The target is the FKBP-type domain of the peptidyl-prolyl cis-trans isomerase FKBP53 from Arabidopsis thaliana.

Target sequence: GKTVSVRYIGKLQKNGKIFDSNIGKSPFKFRLGIGSVIKGWDVGVNGMRVGDKRKLTIPPSMGYGVKGAGGQIPPNSWLTFDVELINVQ

Starting antibody Fv, numbered sequentially along each chain: VH: QVQLVQSGAEVKKPGASVKVSCKASGYTSTFYLAHWVRQAPGQGLEWMGRIDPFDGETKYAPRLQDRVTMTRDTSTSTVYMELSSLRSEDTAVYYCAREEDPYLDYWGQGTTVTVSS VL: DVVMTQSPLSLPVTLGQPASISCKSSQSLLEGKDFIYLNWFQQRPGQSPRRLIYWGSKRDSGVPDRFSGSGSGTDFTLKISRVEAEDVGVYYCMQDLEDPFTFGQGTRLEIK

Backbone model:
Amino acid sequence: GKTVSVRYIGKLQKNGKIFDSNIGKSPFKFRLGIGSVIKGWDVGVNGMRVGDKRKLTIPPSMGYGVKGAGGQIPPNSWLTFDVELINVQ
Amino acid sequence: QVQLVQSGAEVKKPGASVKVSCKASGYTSTFYLAHWVRQAPGQGLEWMGRIDPFDGETKYAPRLQDRVTMTRDTSTSTVYMELSSLRSEDTAVYYCAREEDPYLDYWGQGTTVTVSS
Amino acid sequence: DVVMTQSPLSLPVTLGQPASISCKSSQSLLEGKDFIYLNWFQQRPGQSPRRLIYWGSKRDSGVPDRFSGSGSGTDFTLKISRVEAEDVGVYYCMQDLEDPFTFGQGTRLEIK
Repeated sequence: GKTVSVRYIGKLQKNGKIFDSNIGKSPFKFRLGIGSVIKGWDVGVNGMRVGDKRKLTIPPSMGYGVKGAGGQIPPNSWLTFDVELINVQ
Repeated sequence: QVQLVQSGAEVKKPGASVKVSCKASGYTSTFYLAHWVRQAPGQGLEWMGRIDPFDGETKYAPRLQDRVTMTRDTSTSTVYMELSSLRSEDTAVYYCAREEDPYLDYWGQGTTVTVSS
Repeated sequence: DVVMTQSPLSLPVTLGQPASISCKSSQSLLEGKDFIYLNWFQQRPGQSPRRLIYWGSKRDSGVPDRFSGSGSGTDFTLKISRVEAEDVGVYYCMQDLEDPFTFGQGTRLEIK
């Protein structure tokens, strides 16, 4: 339920192709555990401490599923995210 | 603004190893995959593999996997490619390259490695 | 491995005229409806390669609009609408659908 700030880069697992990133930009803030982000993030970021770095490997069922996300994420994609927890409020 | 600066040219004998460095500047490099691609004289491009500097995870081209090792040093924003058991056919220009989503693809200046008796 | 085959291997062109380079893959590079794992690179004499096109048809930042990529499945084309002197070099297609990434043999573009 806490608000977290993260630095991240998202890649397709199969070939490492980047589909989203906030590197070089403001940290991304979201409320953890309430479904405001894909399920893989709610599960994978839970329990991180400020300064922690974690690689998340996310199956399609916890990501964008059979539909994918327009233009950047094909259907049924496994995703990896490199995530750094910057702050917890 | 990204710059990739590679180490200087190397001359090696068959059977030796070479380690080429690629230093990134202008942004935090720990999040971007680094690729290595080589080009023999007068020939095309061959993908050698990639490293994720975040955790050091690597993927190597199957042809080279027994001889190539990629590592990184996050404190200096540098990735390395080491090729062992060198043969004359390993003579090439070795490039590092990075991908920045949805951004430009960046390449180092290349490192000439010559393997001769 | 996915085999990438370019044609022609040598392409002399008159300044101001169009150029077209073909690339064929040994297997489909299309995933789903419109995800195409095909890239084009330019290597000018004495320089490192530079990406021109990704996702089959998207131009990289700073790439002139005279360059366009098209095609799907196994057949791809890079077109230059009006060749300029600075376009001299070798052009490579590359697939990033699966490891190992593989390149075509290259097409040498020259001004005749």

All structures and changes in binding described here are computed predictions, not measurements.

The first variant combines heavy-chain p.Tyr32Met with light-chain p.Phe101Asn, and predicted binding is unchanged. In CDR-H1, methionine keeps the tyrosine's contact with target Ile9 but not Ile18 or Ile23, while the CDR-L3 asparagine lets go of target Asn15. Heavy-chain Tyr27 now meets target Ile23, perhaps compensating. The starting design remains the running best.

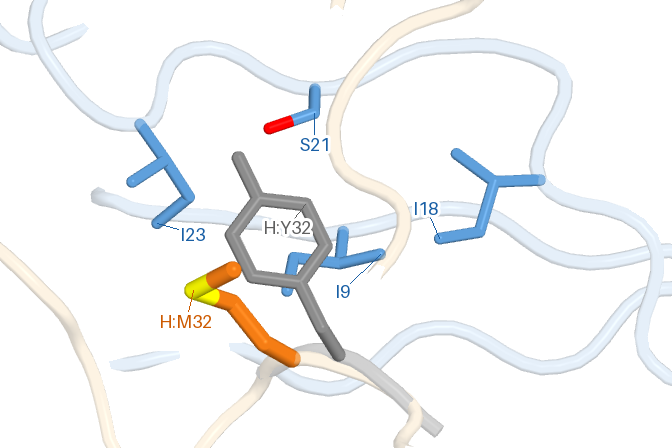
Heavy-chain p.Tyr32Met, with the old side chain gray, the new one orange, and target Ile9, Ile18, Ser21 and Ile23 blue. The close-ups each come from a single predicted structure, whose polar contacts are dashed; a bond that most other predictions lack is treated as absent in the text.

With heavy-chain p.Tyr103Arg and light-chain p.Glu31Leu, predicted affinity falls sharply. The complex cannot be modelled reliably, so only the old contacts offer clues. The tyrosine had no stable partner, whereas the glutamate formed a salt bridge with target Lys14. Removing an acid and adding a base may both be unwelcome near the target's lysines.

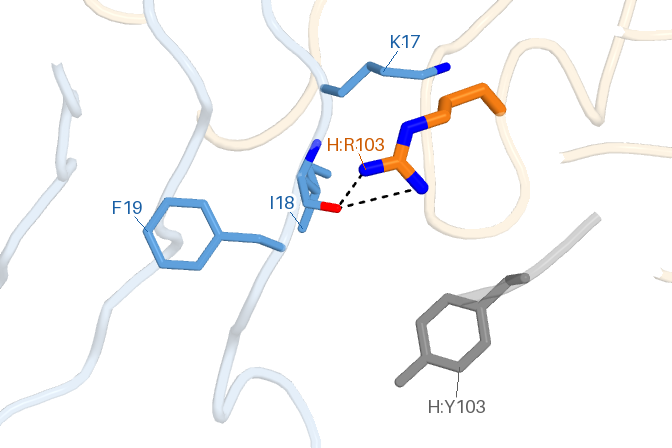
Heavy-chain p.Tyr103Arg, with the old binder laid onto the new pose, near target Lys17, Ile18 and Phe19.

Light-chain p.Phe35Asn, in CDR-L1, is predicted to boost binding. The phenylalanine lay along the target loop from Gly71 to Pro75; asparagine keeps the Pro74 contact and hydrogen-bonds to the Gly71 backbone. Exposed loop backbone may suit a polar partner better than a purely hydrophobic one. This variant becomes the running best.

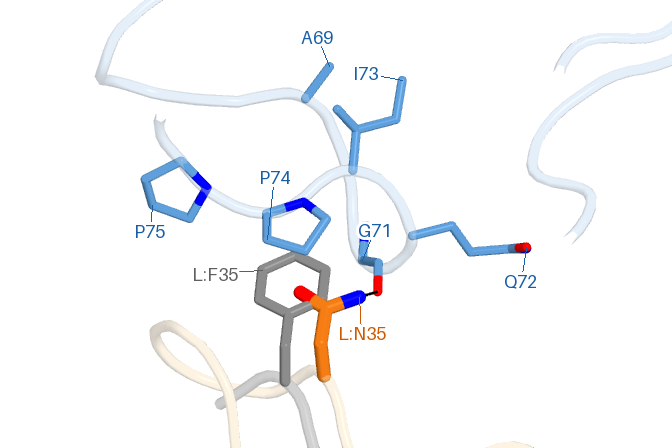
Light-chain p.Phe35Asn beside target Gly71 to Pro75.

Nearby, light-chain p.Lys33Leu reduces predicted binding and is dropped. Neither side chain engages the target consistently, so there is no local explanation. Farther away, heavy-chain Phe31 loses target Ile9 and Asp82, and heavy-chain Asp52 loses its salt bridge to target Lys11, suggesting an indirect effect.

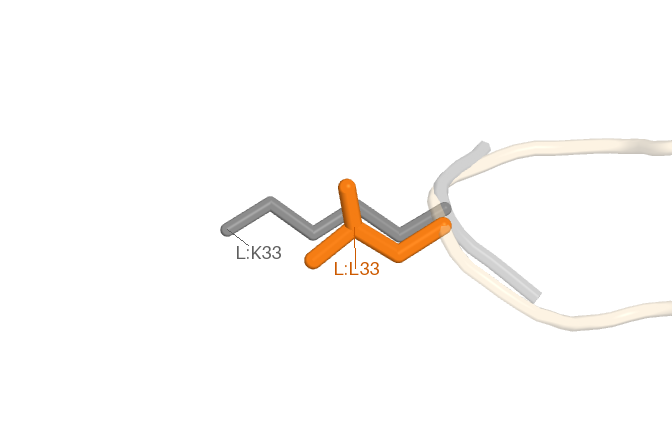
Light-chain p.Lys33Leu, with no target residue close enough to draw.

Heavy-chain p.Phe54Tyr and p.Glu57Asp come together with light-chain p.Glu31Asn and p.Asn35Leu, and the modelled interface deteriorates severely. No trustworthy placement emerges. The replaced residues provided packing against target Lys53 to Lys55, salt bridges to Lys55 and Lys14, and the hydrogen bond to Gly71. With so much disturbed, no single mutation can be blamed.

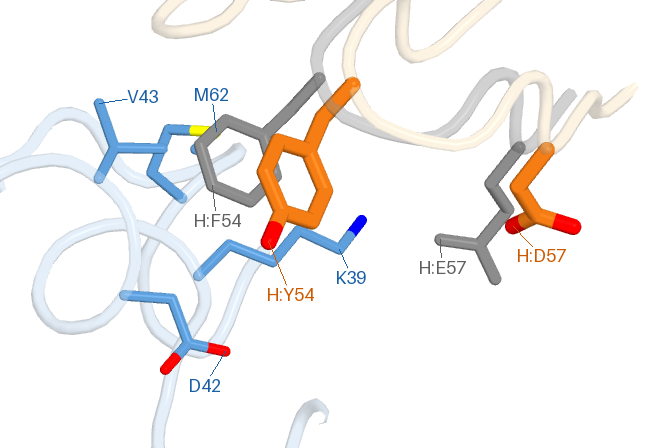
Heavy-chain p.Phe54Tyr and p.Glu57Asp, with the old binder laid onto the new pose, near target Lys39, Asp42, Val43 and Met62.

Light-chain p.Leu97Asp, in CDR-L3, leaves predicted affinity about level. A backbone hydrogen bond to target Asn15 gives way to a salt bridge with target Lys14, while heavy-chain Asp52 loses its bridge to target Lys11. These changes may cancel out, and the running best stays as it is.

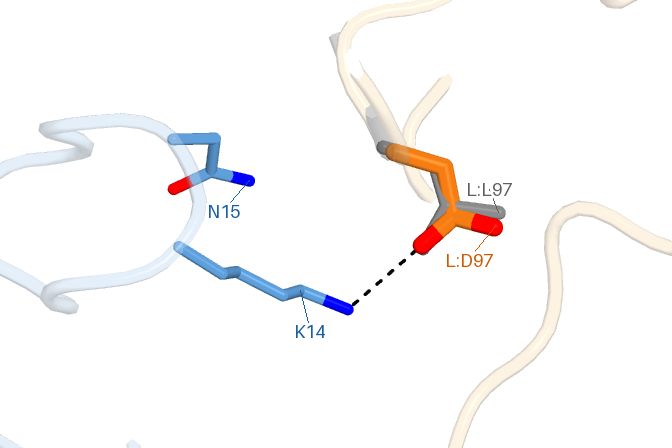
Light-chain p.Leu97Asp with target Lys14 and Asn15.

Predicted binding is essentially unchanged by light-chain p.Trp55Thr in CDR-L2. The tryptophan rested against target Lys17 and hydrogen-bonded to Gln72; threonine holds neither, so the large ring seems dispensable. Light-chain Asn35 also loses its bond to target Gly71, a caution against giving that bond too much weight. The mutation is not kept.

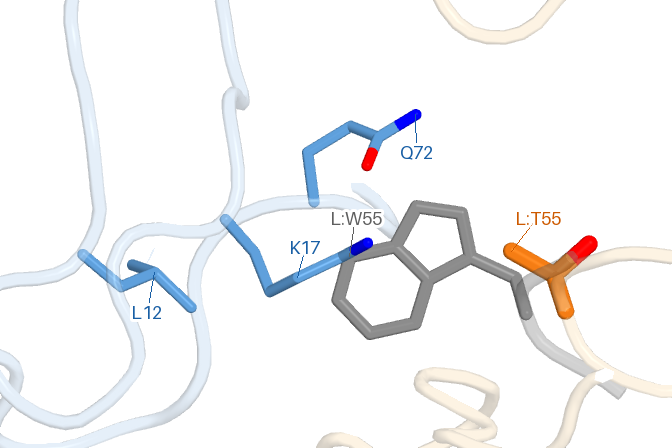
Light-chain p.Trp55Thr with target Leu12, Lys17 and Gln72.

Heavy-chain p.Arg50Ile, in CDR-H2, is expected to reduce affinity. Arginine reached target Asn15, which the shorter, branched isoleucine does not. CDR-H1 contacts shift too, with heavy-chain Tyr32 leaving target Ile9 and Ile18. The arginine stays, its reach apparently useful despite its positive charge.

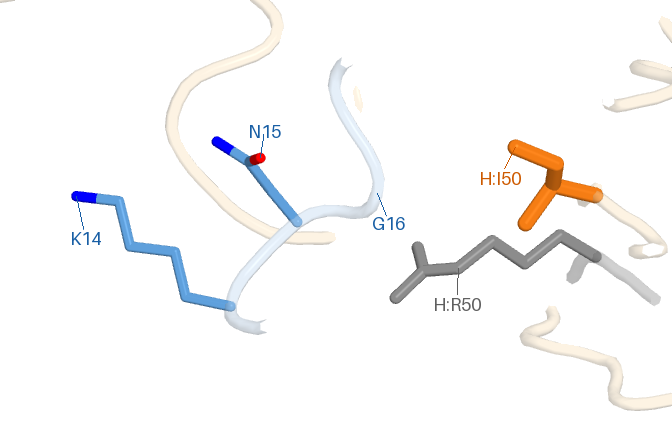
Heavy-chain p.Arg50Ile with target Lys14, Asn15 and Gly16.

When heavy-chain p.Thr30Ser, p.Leu33Ile and p.Pro53Phe join light-chain p.Leu97Asp, predicted affinity rises. The serine, like the threonine, only grazes target Lys53; the isoleucine keeps target Lys11 but loses Gly16; and the phenylalanine, like the proline, has no lasting contact. The aspartate again pairs with target Lys14, which alone brought no gain. Heavy-chain Phe31 spreads onto target Tyr8, Val83 and Glu84, so the loops may sit differently, though those contacts cannot be credited to any one mutation. All four enter the running best.

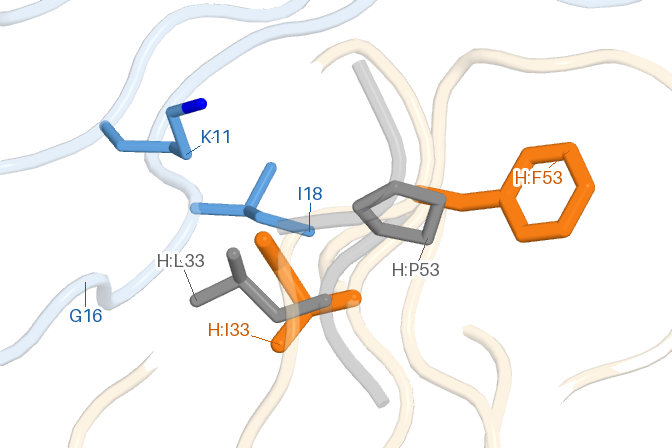
Heavy-chain p.Leu33Ile and p.Pro53Phe with target Lys11, Gly16 and Ile18.

A variant carrying heavy-chain p.Arg50Ser and p.Pro102Trp with light-chain p.Trp55Asn and p.Phe101Asn is predicted to diminish binding greatly. The new tryptophan adds target Asp20 to the proline's Ile18 and Phe19 contacts, and light-chain Asn55 hydrogen-bonds to target Lys17. However, heavy-chain position 50 and light-chain position 101 both release target Asn15, and heavy-chain Phe31 gives up its recent gains. Losing the arginine plausibly contributes, as it was costly before.

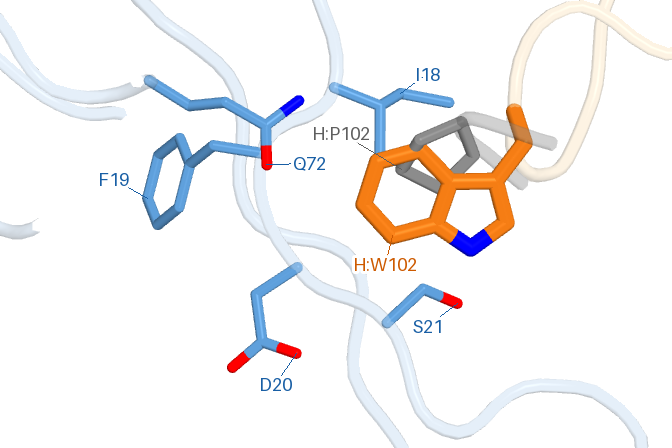
Heavy-chain p.Pro102Trp with target Ile18, Phe19 and Asp20.

With light-chain p.Asp60Ala, predicted affinity holds steady. This CDR-L2 position has no persistent target contact with either side chain, so its charge probably matters little. The running best keeps the aspartate.

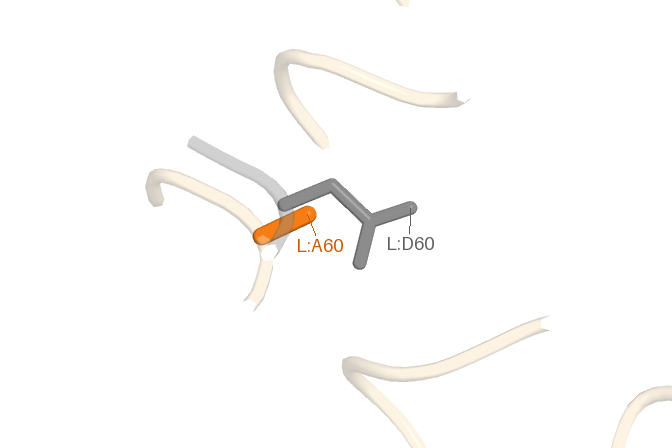
Light-chain p.Asp60Ala, with no target residue within drawing range.

Light-chain p.Asp96Leu, in CDR-L3, makes predicted affinity fall steeply. Leucine preserves the backbone hydrogen bond to target Asn15 and still lies against target Lys17, but cannot form the aspartate's salt bridge to it. The likely cost is a lysine charge held beside a hydrophobic group where it once had a counter-charge.

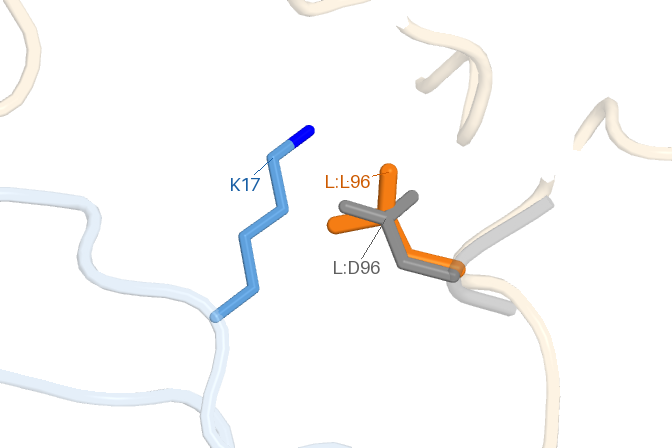
Light-chain p.Asp96Leu beside target Lys17.

Heavy-chain p.Pro102Val is paired with light-chain p.Asn39Glu, and the modelled interface improves. In CDR-H3, valine covers target Ile18 and Phe19 as proline did, while neighbouring heavy-chain Asp101 gains a salt bridge to target Lys25. The glutamate turns a glancing contact with target Lys17 into another salt bridge. That pairing is an attractive explanation, but neither mutation is tested alone. Both are carried forward.

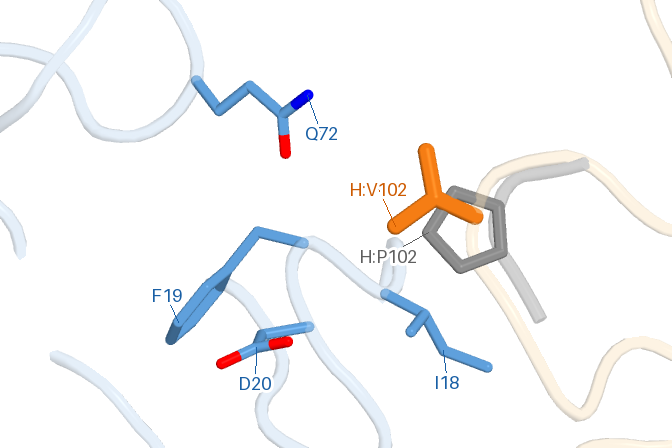
Heavy-chain p.Pro102Val with target Ile18, Phe19, Asp20 and Gln72.

Heavy-chain p.Tyr103Trp leaves predicted binding much the same. The larger ring settles against target Lys25, which tyrosine only brushed, but heavy-chain Glu99 and Asp101 lose their salt bridges to target Lys17 and Lys25. Packing seems to be traded for charge pairing, and the running best stands.

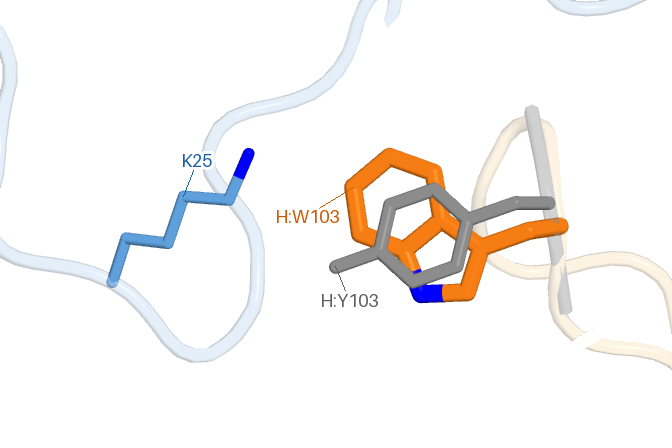
Heavy-chain p.Tyr103Trp beside target Lys25.

After light-chain p.Asn35Tyr, predicted affinity hardly moves. Tyrosine restores broad contact with target Gly71 to Pro75 and hydrogen-bonds to the backbone of Ala69, Gly71 and Ile73. This fits a loop that welcomes hydrogen-bonding side chains, although contacts lost by CDR-H3 may offset the extra coverage. Asparagine is retained.

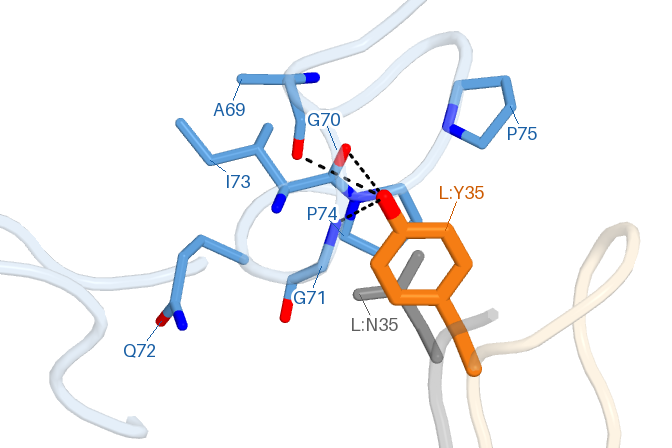
Light-chain p.Asn35Tyr along target Ala69 to Pro75.

Combining heavy-chain p.Phe54Lys, p.Asp55Asn and p.Asp101Asn with light-chain p.Phe101Tyr is expected to reduce affinity substantially. The lysine covers less of the target strands than phenylalanine did and puts a positive charge near target Lys53. The asparagines forfeit salt bridges to target Lys55 and Lys25. New hydrogen bonds, from heavy-chain Asn55 to target Asp82 and from the tyrosine to target Asn15, apparently cannot repay the poorer charge match.

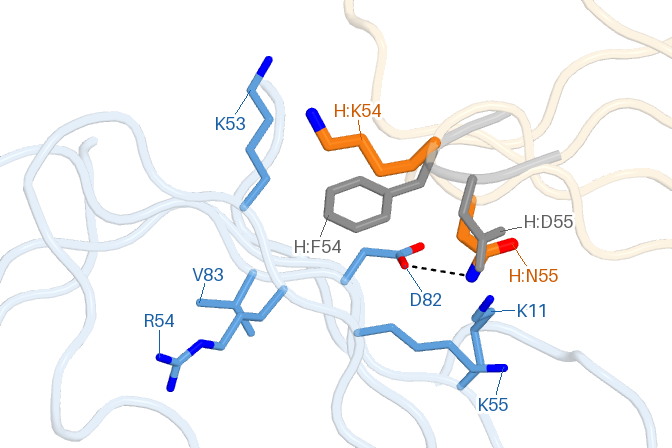
Heavy-chain p.Phe54Lys and p.Asp55Asn with target Lys53, Arg54, Lys55 and Asp82.

Predicted binding is reduced by heavy-chain p.Phe31Tyr. The added hydroxyl hydrogen-bonds to target Glu84, but the residue loses target Arg7, Tyr8 and Val83, and heavy-chain Ser30 loses its bond to target Lys53. Accommodating the hydroxyl probably displaces a ring that was well seated on the strands.

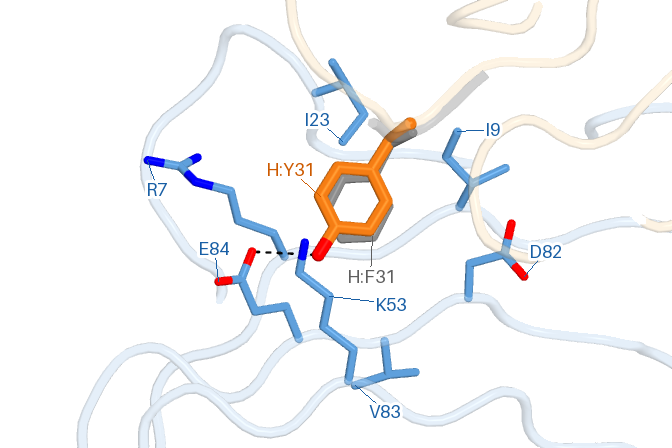
Heavy-chain p.Phe31Tyr with target Arg7, Ile9, Ile23 and Asp82 to Glu84.

With heavy-chain p.Tyr27Phe, p.Phe54Tyr and p.Glu100Ile plus light-chain p.Asn35Ser, the modelled interface deteriorates markedly. The new phenylalanine and isoleucine both lean on target Ile23, and serine reproduces the asparagine's contacts. Heavy-chain Tyr54 bonds to the backbone of target Lys53 but loses target Arg54, Lys55 and Val83. That reduced packing and the removal of an acid are plausible causes, which this variant cannot separate.

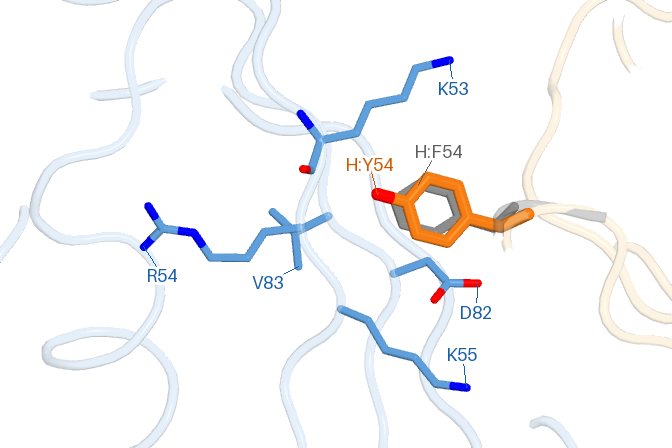
Heavy-chain p.Phe54Tyr with target Lys53 to Lys55, Asp82 and Val83.

The best design overall carries heavy-chain p.Thr30Ser, p.Leu33Ile, p.Pro53Phe and p.Pro102Val with light-chain p.Phe35Asn, p.Asn39Glu and p.Leu97Asp. Its predicted binding is greatly improved over the start, and its interface is modelled with confidence.

Final sequence: VH: QVQLVQSGAEVKKPGASVKVSCKASGYTSSFYIAHWVRQAPGQGLEWMGRIDFFDGETKYAPRLQDRVTMTRDTSTSTVYMELSSLRSEDTAVYYCAREEDVYLDYWGQGTTVTVSS VL: DVVMTQSPLSLPVTLGQPASISCKSSQSLLEGKDNIYLEWFQQRPGQSPRRLIYWGSKRDSGVPDRFSGSGSGTDFTLKISRVEAEDVGVYYCMQDDEDPFTFGQGTRLEIK

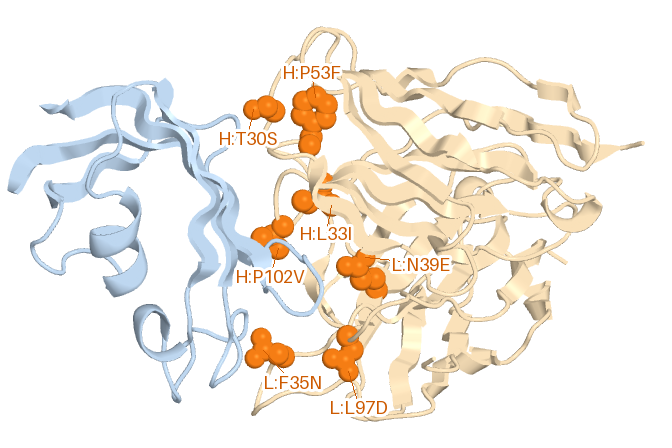
The whole final complex, with the target pale blue, the binder pale orange and side chains that differ from the start as orange spheres.

Against this target, the predictions favor acids placed directly opposite lysines. Target Lys17 is met by light-chain Asp96 and Glu39 and heavy-chain Glu99, with the clearest evidence for light-chain Asp96. Light-chain Glu31 and Asp97 pair with target Lys14, while heavy-chain Asp52, Asp55 and Glu57 gather around target Lys55, and heavy-chain Asp101 meets target Lys25.

They also favor phenylalanine against the target strands at heavy-chain position 31, and probably at 54, though that position changed only in combinations. Heavy-chain Arg50 supplies the reach to target Asn15, and light-chain position 35 does well with asparagine or tyrosine, both able to hydrogen-bond to the target's Gly71 loop.

The changes to avoid, on these predictions, are replacing lysine-facing acids with neutral residues, adding positive charge near those lysines, and putting hydroxyls on the two heavy-chain phenylalanines that contact the strands. An extra contact often brings no predicted gain when existing packing or salt bridges are lost along with it.